# Designing a minibinder for a YkgJ family cysteine cluster protein

Target, a YkgJ family cysteine cluster protein from Desulfobacterales: MPRQCAGPPWHQRQCWQAANFSVRHIFEKHPDRLNLMVETAGHIRAGLEQLDWLYQDLCAKTCTFCPEPCCLSADVWFDLKDLLFLHAAGLALPVQNPKKHSQMPCAFLGPRGCVLARTNRPWICTWYLCATQKHRLTREDPVRLARIQNLTQQVKTLRATLENRFIALALEDKGQ

Starting binder: QDEFYVTILFLMLEELARSLDSKDSKARRLKDRIEEFIEEAKKNPDEKKLEEAFKYFREEAEKL

The predicted pose of the binder on its target:
Amino acid sequence: MPRQCAGPPWHQRQCWQAANFSVRHIFEKHPDRLNLMVETAGHIRAGLEQLDWLYQDLCAKTCTFCPEPCCLSADVWFDLKDLLFLHAAGLALPVQNPKKHSQMPCAFLGPRGCVLARTNRPWICTWYLCATQKHRLTREDPVRLARIQNLTQQVKTLRATLENRFIALALEDKGQ
Amino acid sequence: QDEFYVTILFLMLEELARSLDSKDSKARRLKDRIEEFIEEAKKNPDEKKLEEAFKYFREEAEKL
């Protein structure tokens, strides 16, 4: 019901379910217009996989020693662009948003770190590079830092493209 | 009214507000207006009002 779930999907499980069902509904109504969105999602996925490789071992060398690791201290959530990507890429949807309040750990933090594959994480968990990590890369591997930054910008642009195509579909359908 | 599109319109409005750079004073004011609209619209959601508001706010954001 809209009144029960009028709000961001990260507030409640019902809102998360309503958001995902609504996105799927739009996609199912327009199967012949999804090809470009699916293609864009494929490029996003490839970019995330390359970023995962570029981030290899960085967290082990920085977050292990951090007094306030982001999975323990930061708010994280899936946004609309994340939902669109997961649906268009055909990836598994988490049963709930990882929303975290204040001092609560992220729901997806396990004993060995995040239980989600890089492709399934909220974008904030990939684009954010903390000051410690940035400083370390600047000193030790500035080429790798530049590669991360360039690829992050490319993925950001693809995410915006995906959203703009979805908005056009949603507004055309409502005009009927 | 269609519950799927009401949900989608709220999601698009919230994403629009979140995308505005709070460092810019014009963008911050627009963000605040969108957030205020969302809070009021939750009380009695109206598909047509939500659609009109989204189109209006999106156009305003593009002028920045």
């Amino acid at each position: 019901m809209p009144r029960q779930c009028a709000g961001p999907p990260w507030h409640q499980r019902q809102c998360w379910q309503a958001a995902n069902f609504s996105v799927r509904h739009i996609f199912e109504k327009h199967p012949d217009r999804l090809n470009l969105m699916v293609e864009t999602a494929g490029h996003i996925r490839a970019g995330l996989e390359q970023l995962d490789w570029l981030y290899q071992d960085l967290c082990a060398k920085t977050c292990t020693f951090c007094p306030e690791p982001c999975c323990l201290s930061a708010d994280v959530w899936f946004d609309l662009k994340d939902l669109l990507f997961l649906h268009a890429a055909g990836l598994a949807l988490p049963v709930q948003n990882p929303k975290k309040h204040s001092q609560m750990p992220c729901a997806f933090l396990g004993p060995r770190g995040c239980v989600l594959a890089r492709t399934n994480r909220p974008w904030i968990c990939t684009w954010y590079l903390c000051a410690t990590q940035k400083h370390r890369l600047t000193r030790e591997d500035p080429v790798r830092l530049a590669r991360i930054q360039n690829l992050t910008q490319q993925v950001k642009t693809l995410r915006a493209t995906l959203e703009n195509r979805f908005i056009a579909l949603a507004l055309e359908d409502k005009g009927q | 009214q269609d519950e799927f599109y009401v949900t989608i319109l709220f999601l698009m409005l919230e994403e629009l507000a979140r995308s505005l750079d709070s460092k810019d004073s014009k963008a911050r004011r627009l963000k605040d207006r969108i957030e205020e609209f969302i809070e009021e619209a939750k009380k009695n959601p109206d598909e047509k009002k939500l659609e009109e508001a989204f189109k209006y706010f999106r156009e305003e954001a593009e002028k920045l």

Every structure and binding outcome described here is a computational prediction, not a measurement.

## Glu3Pro

In the starting binder, our first reference, loop residue Glu3 only grazes target Met1 and Pro2. What does proline do here?

Result: Predicted binding is essentially unchanged, so the reference stays. Pro3 rests against target Gln4, apparently a minor contact.

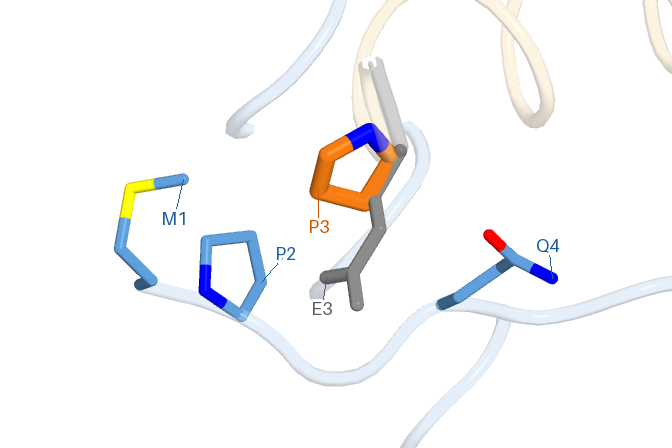
Glu3Pro near target Met1, Pro2 and Gln4, with the old side chain gray, the new one orange and target residues blue. Each close-up shows one of several predicted models, with close polar atoms joined by dashes; the description keeps to bonds found in a majority of the models.

## Phe10Tyr, Met12Leu, Glu15Arg and Phe54His

On the first helix, Phe10 touches target Ala6, and Met12 touches target Ile167 and Ala170. Glu15 pairs with target Lys81 but lies near acidic Asp79 and Glu163. On the third helix, Phe54 covers target Ile167 and Leu171. How does this candidate fare?

Result: It is strongly disfavored by the calculation and docks differently. Leu12 meets target Ile167 and Leu171, and Arg15 hydrogen-bonds to target Asn164, while Tyr10 and His54 make no lasting contact. Lost hydrophobic packing may contribute, but no substitution can be singled out.

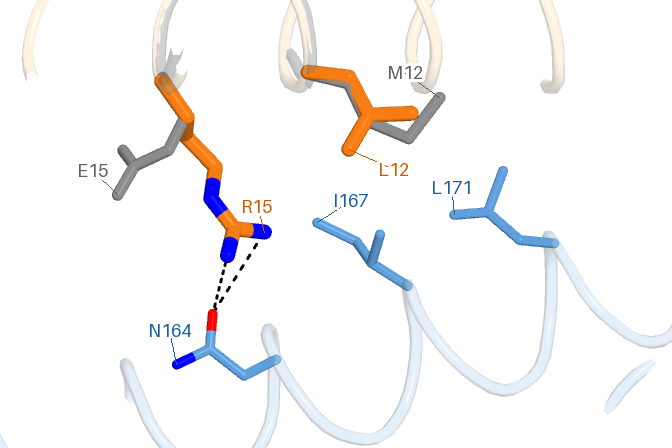
Glu15Arg and Met12Leu with target Asn164, Ile167 and Leu171, the reference overlaid on the candidate's pose.

## Tyr5Glu and Glu14His

Tyr5, on the first helix, lies against target Ile26 and Lys174 and hydrogen-bonds to Asp173. Glu14 touches target Gly7 and Pro8. What follows from replacing both?

Result: The pair is predicted to improve binding and becomes the reference. Glu5 forms salt bridges with target Lys29 and Lys174. His14 adds packing on target Trp10 and a hydrogen bond to the Ala6 backbone, and binder Asp2 now bonds to target His25. Charge pairing and a closer fit to the target's loop could both help.

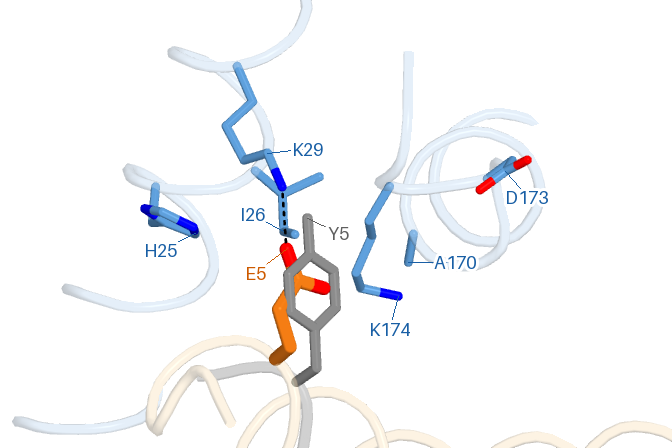
Tyr5Glu with target Ile26, Lys29, Asp173 and Lys174.

## Asp2Asn and Leu11Trp

Loop residue Asp2 hydrogen-bonds to target His25, and Leu11, midway along the first helix, sits against target Pro9 and Leu80. What do an amide and a large ring bring?

Result: They are predicted to impair binding severely. Asn2 loses the bond. Trp11 reaches additional target residues, including Trp10, Ala19 and Leu83, but binder Thr7 leaves target Ser22. The ring may be too bulky, although Asn2 could share the blame.

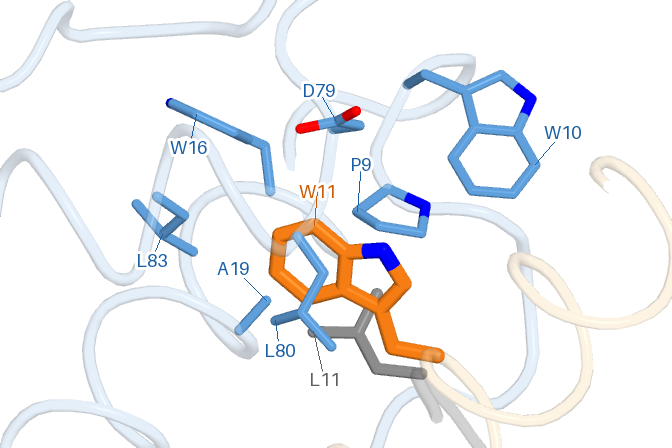
Leu11Trp among target Pro9, Trp10, Ala19, Leu80 and Leu83.

## Glu5Phe and His14Glu

Glu5 pairs with target Lys29 and Lys174, while His14 engages the target loop from Ala6 to Trp10. How do phenylalanine and a restored glutamate compare?

Result: The calculation disfavors them. Phe5 packs against target Ala170, Leu171 and Lys174, and Glu14 still touches target Pro8 and Trp10. The salt bridges and the backbone hydrogen bond vanish, and either loss could matter.

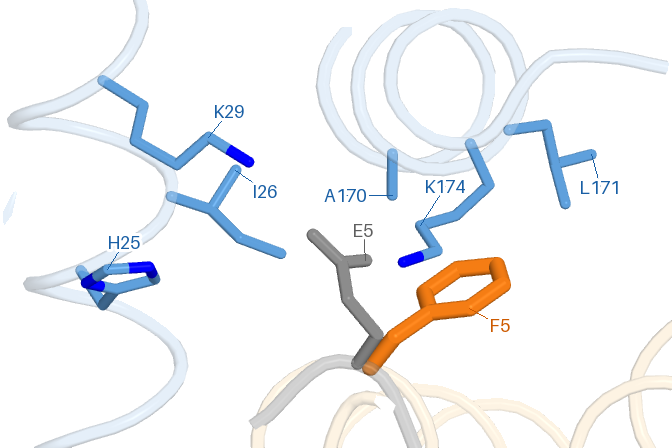
Glu5Phe with target Lys29, Ala170, Leu171 and Lys174.

## Leu11Gly

Leu11 contacts target Pro9 and Leu80. What happens without its side chain?

Result: This substitution alone is predicted to impair binding greatly. Gly11 only brushes the target, and contacts near the binder's N-terminus disappear. It probably leaves a hydrophobic gap, and glycine may also loosen the helix.

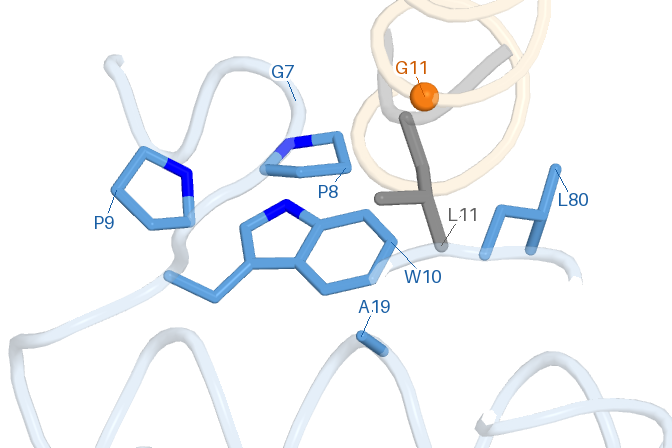
Leu11Gly with target Pro8, Pro9, Trp10 and Leu80.

## Glu15Gln

Glu15 packs against target Asp79 and Leu80, close to the negative charges of Asp79 and Glu163. How does its neutral counterpart fare?

Result: Gln15 is favored by the calculation and joins the reference. It keeps the packing and hydrogen-bonds to target Asp79 and the Leu80 backbone. The amide likely relieves repulsion while supplying a hydrogen-bond donor that glutamate lacks.

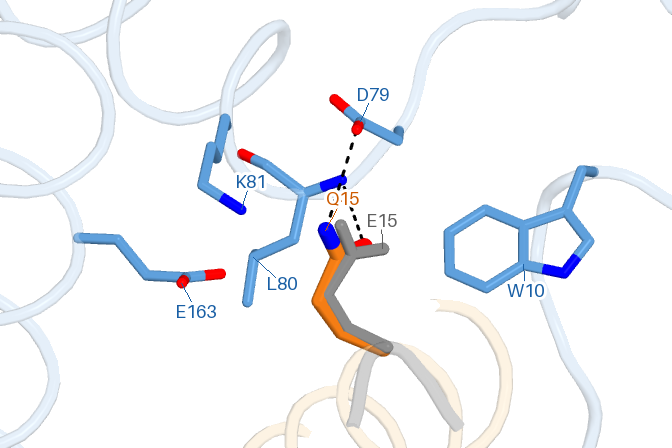
Glu15Gln with target Asp79, Leu80, Lys81 and Glu163.

## Gln1His

Gln1, at the binder's tip, has no persistent contact with the target. Does histidine make a difference?

Result: It is predicted to impair binding and is dropped. His1 makes no persistent contact either, so the contacts leave this unexplained.

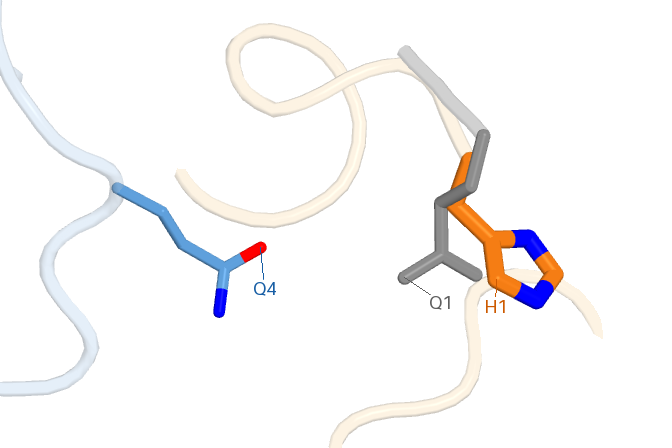
Gln1His with target Gln4.

## Thr7Leu, Glu47Gln, Phe54Tyr and Arg58Leu

Thr7, on the first helix, hydrogen-bonds to the target's Cys5 backbone and touches Ala18 and Ser22. On the third helix, Glu47 grazes target Lys174, Phe54 covers target Ile167 and Leu171, and Arg58 bonds to target Asn164. What is their combined effect?

Result: The calculation heavily disfavors this candidate and cannot place it reliably on the target. Leucine cannot make the side-chain hydrogen bonds of Thr7 or Arg58, which may matter, but the cause is unresolved.

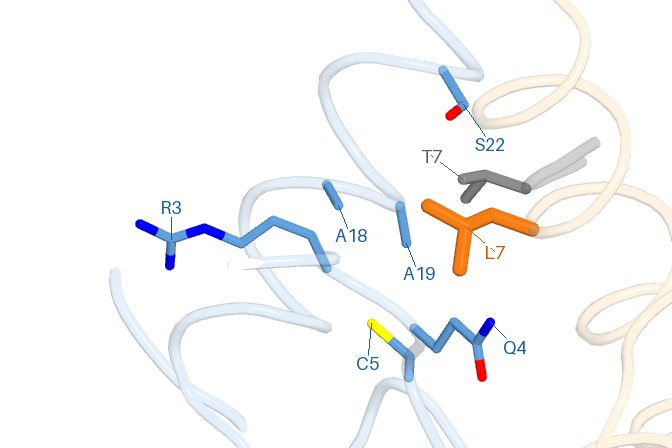
Thr7Leu with target Cys5, Ala18 and Ser22.

## Asp2Leu

Asp2 hydrogen-bonds to target His25. How does a hydrophobic side chain do in this loop?

Result: Leu2 is disfavored by the calculation. It finds no steady partner, so the likely cost is a polar contact lost with nothing in return.

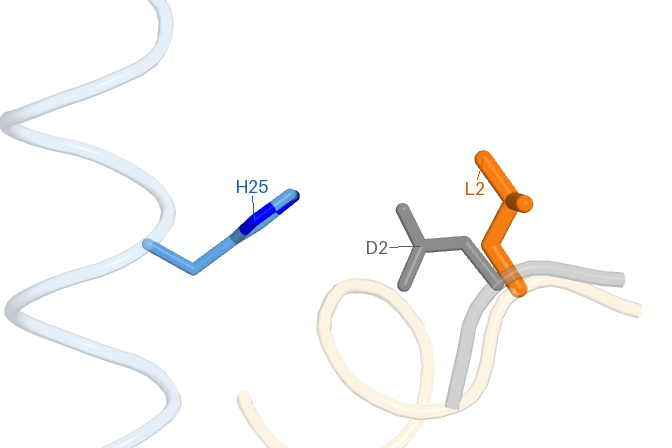
Asp2Leu with target His25.

## Glu3Pro, Phe4Pro, Ile8Ala and Arg18Leu

Glu3 touches target Arg3 and Gln4. Along the first helix, Phe4 meets target Phe21, Ser22 and His25; Ile8 meets target Ser22, Val23, Ile26 and Phe166; and Arg18 meets target Trp10 and Trp77. What comes of these smaller side chains?

Result: Together they are predicted to improve binding, and all enter the reference. Pro4 keeps the same packing partners, Ala8 still touches target Ile26, and both make backbone hydrogen bonds to target Ser22. Binder Met12 gains target Leu171, while Pro3 and Leu18 make little or no contact and Asp2 loses its bond. Less bulk may let the helix settle closer, though the credit cannot be divided.

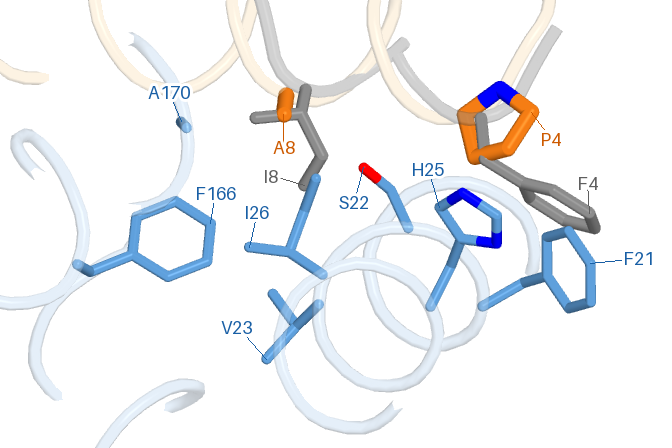
Phe4Pro and Ile8Ala with target Phe21, Ser22, His25, Ile26 and Phe166.

## Glu5Met and Leu11Trp

Glu5 now hydrogen-bonds to target His25 and pairs with Lys29. Leu11 contacts target Pro9, Ala19 and Leu80. How do larger hydrophobic residues fare?

Result: The pair is sharply disfavored by the calculation. Met5 touches target Ile26 and Ala170, and Trp11 trades target Ala19 for Leu83. Binder Ala8 loses its hold on target Ser22 and Ile26, suggesting that the helix is pushed out of place.

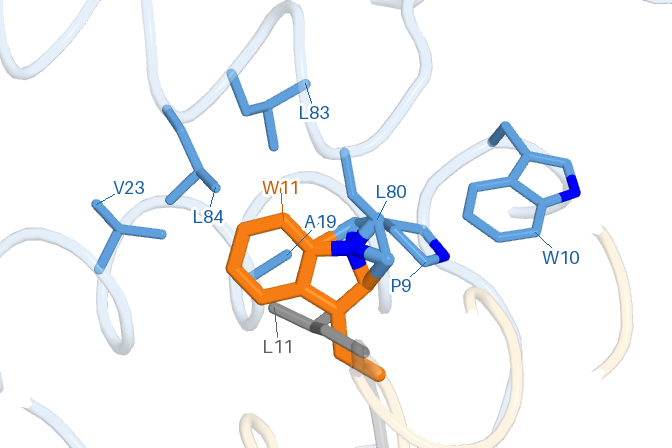
Leu11Trp with target Pro9, Ala19, Leu80 and Leu83.

## Glu5Asp, Leu11Arg, Glu35Asp and Phe54Met

Glu5 engages target His25 and Lys29; Leu11, target Pro9, Ala19 and Leu80; and Phe54, target Ile167 and Leu171. Glu35, on the second helix, has no regular partner. What does this set do?

Result: It is predicted to impair binding drastically, and no dependable pose emerges. Putting charged Arg11 in a hydrophobic site is a plausible cause, but it is not tested alone.

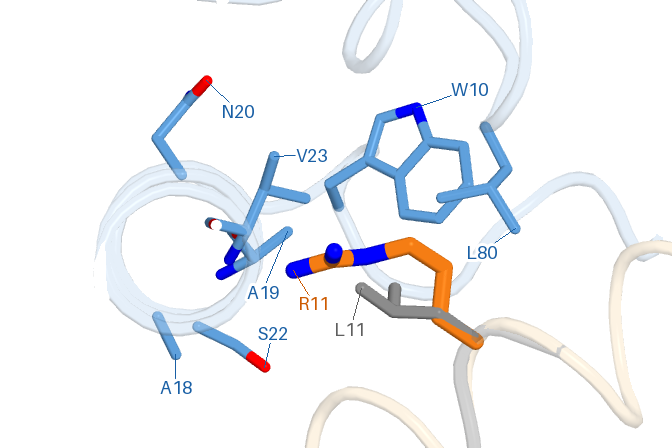
Leu11Arg with target Trp10, Ala19 and Leu80, the candidate overlaid on the reference's pose.

## Pro4Leu and Glu47Leu

Pro4 packs against target Phe21, Ser22 and His25, while Glu47 has no steady partner. What does leucine do at both?

Result: The calculation shows no clear preference, and the reference stands. Leu4 keeps the packing and backbone bond and adds target Pro2, while Leu47 stays unengaged. Position 4 seems to accept different nonpolar shapes.

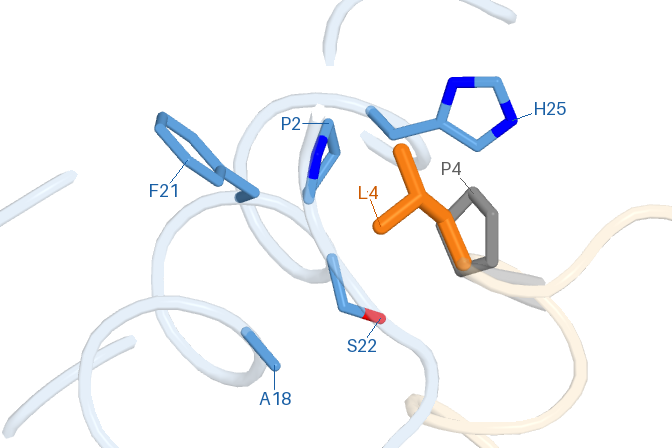
Pro4Leu with target Pro2, Phe21, Ser22 and His25.

## Glu5Met

Glu5 interacts with target His25 and Lys29. What does methionine do on its own?

Result: It is predicted to impair binding. Packing on target Ile26 and Ala170 apparently fails to make up for the lost polar contacts. The setback is smaller than with Trp11 also present, implying that tryptophan carries its own penalty.

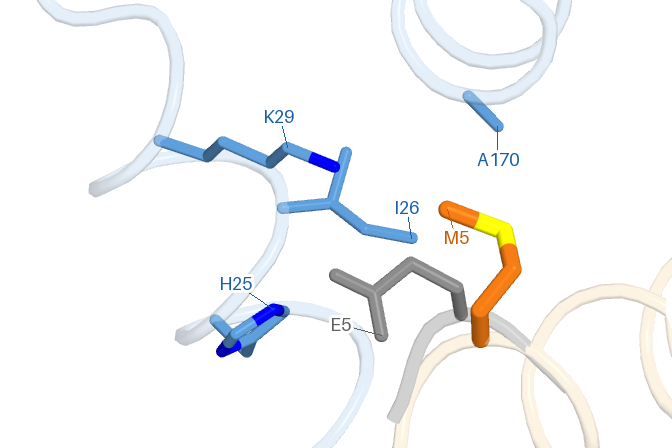
Glu5Met with target His25, Ile26, Lys29 and Ala170.

## Ala8Leu

Ala8 touches target Ile26 and makes a backbone hydrogen bond to Ser22. How does a longer side chain compare?

Result: The calculation disfavors it. Leu8 reaches target Phe166, but the backbone bond disappears, and binder Met12 and Phe54 both lose target Leu171. The added bulk probably holds the surfaces apart.

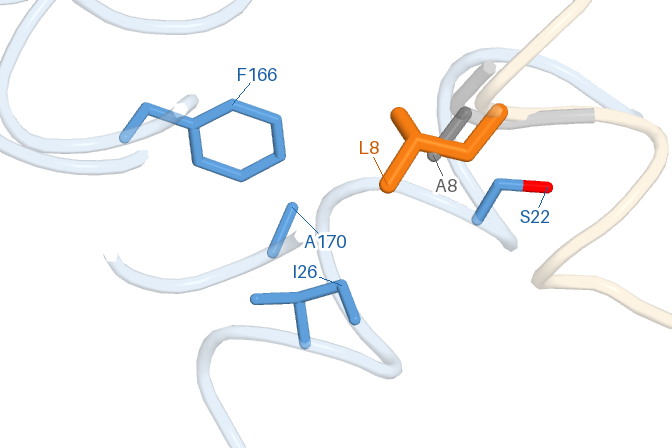
Ala8Leu with target Ser22, Ile26 and Phe166.

## Leu9Ile

Leu9, on the first helix, only skims target Leu171. Does its isomer change anything?

Result: Predicted binding stays about level, and Leu9 is retained. Ile9 has no steady contact, consistent with a peripheral position.

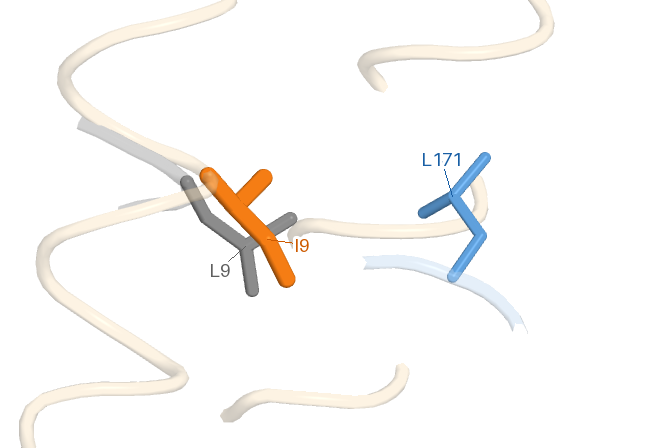
Leu9Ile with target Leu171.

## Glu5Leu

Glu5 bonds to target His25 and Lys29. What happens with leucine in its place?

Result: The candidate is neither favored nor disfavored by the calculation, so Glu5 stays. Leu5 packs on target Ala170, while binder Asp2 takes over the interactions with target His25 and Lys29. This compensation, not seen with methionine, may explain the difference.

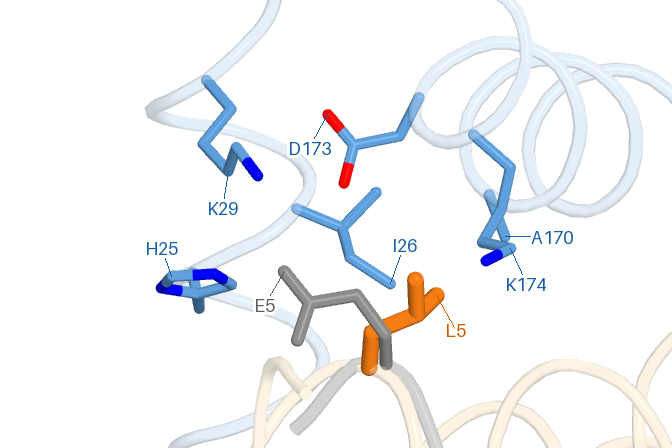
Glu5Leu with target His25, Lys29 and Ala170.

## What the target wants from a binder

The best design carries Glu3Pro, Phe4Pro, Tyr5Glu, Ile8Ala, Glu14His, Glu15Gln and Arg18Leu. It has a confidently modelled interface and is predicted to bind far better than the starting binder.

Final binder: QDPPEVTALFLMLHQLALSLDSKDSKARRLKDRIEEFIEEAKKNPDEKKLEEAFKYFREEAEKL

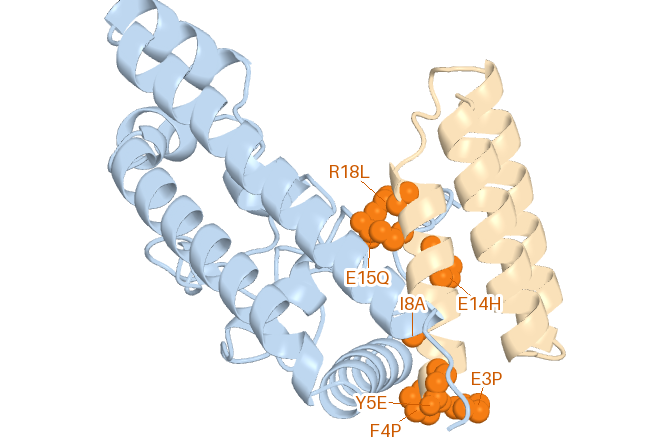
The final complex, with the target pale blue, the binder pale orange and side chains that differ from the start as orange spheres.

The predictions favor a closely seated first helix. Position 11 needs a medium hydrophobic side chain like leucine against target Pro9, Ala19 and Leu80. Position 8 suits alanine beside target Ser22 and Ile26, and position 4 accepts proline or leucine against target Phe21 and His25. Neutral glutamine is preferred to glutamate at position 15, facing target Asp79. Target His25 and Lys29 appear to favor an acidic partner, supplied by Glu5 or Asp2.

Binder Met12 and Phe54 cover the hydrophobic patch around target Ile167 and Leu171. Thr7 rests on target Ala18 and Ser22, His14 touches target Pro8, and Arg58 bonds to target Asn164. These positions change only in combinations, so their individual requirements are less certain.

The calculations argue against glycine or tryptophan at position 11, and possibly a charge there, against leucine at position 8, and against giving up polar contacts that nothing replaces. Touching more target residues does not by itself improve predicted binding.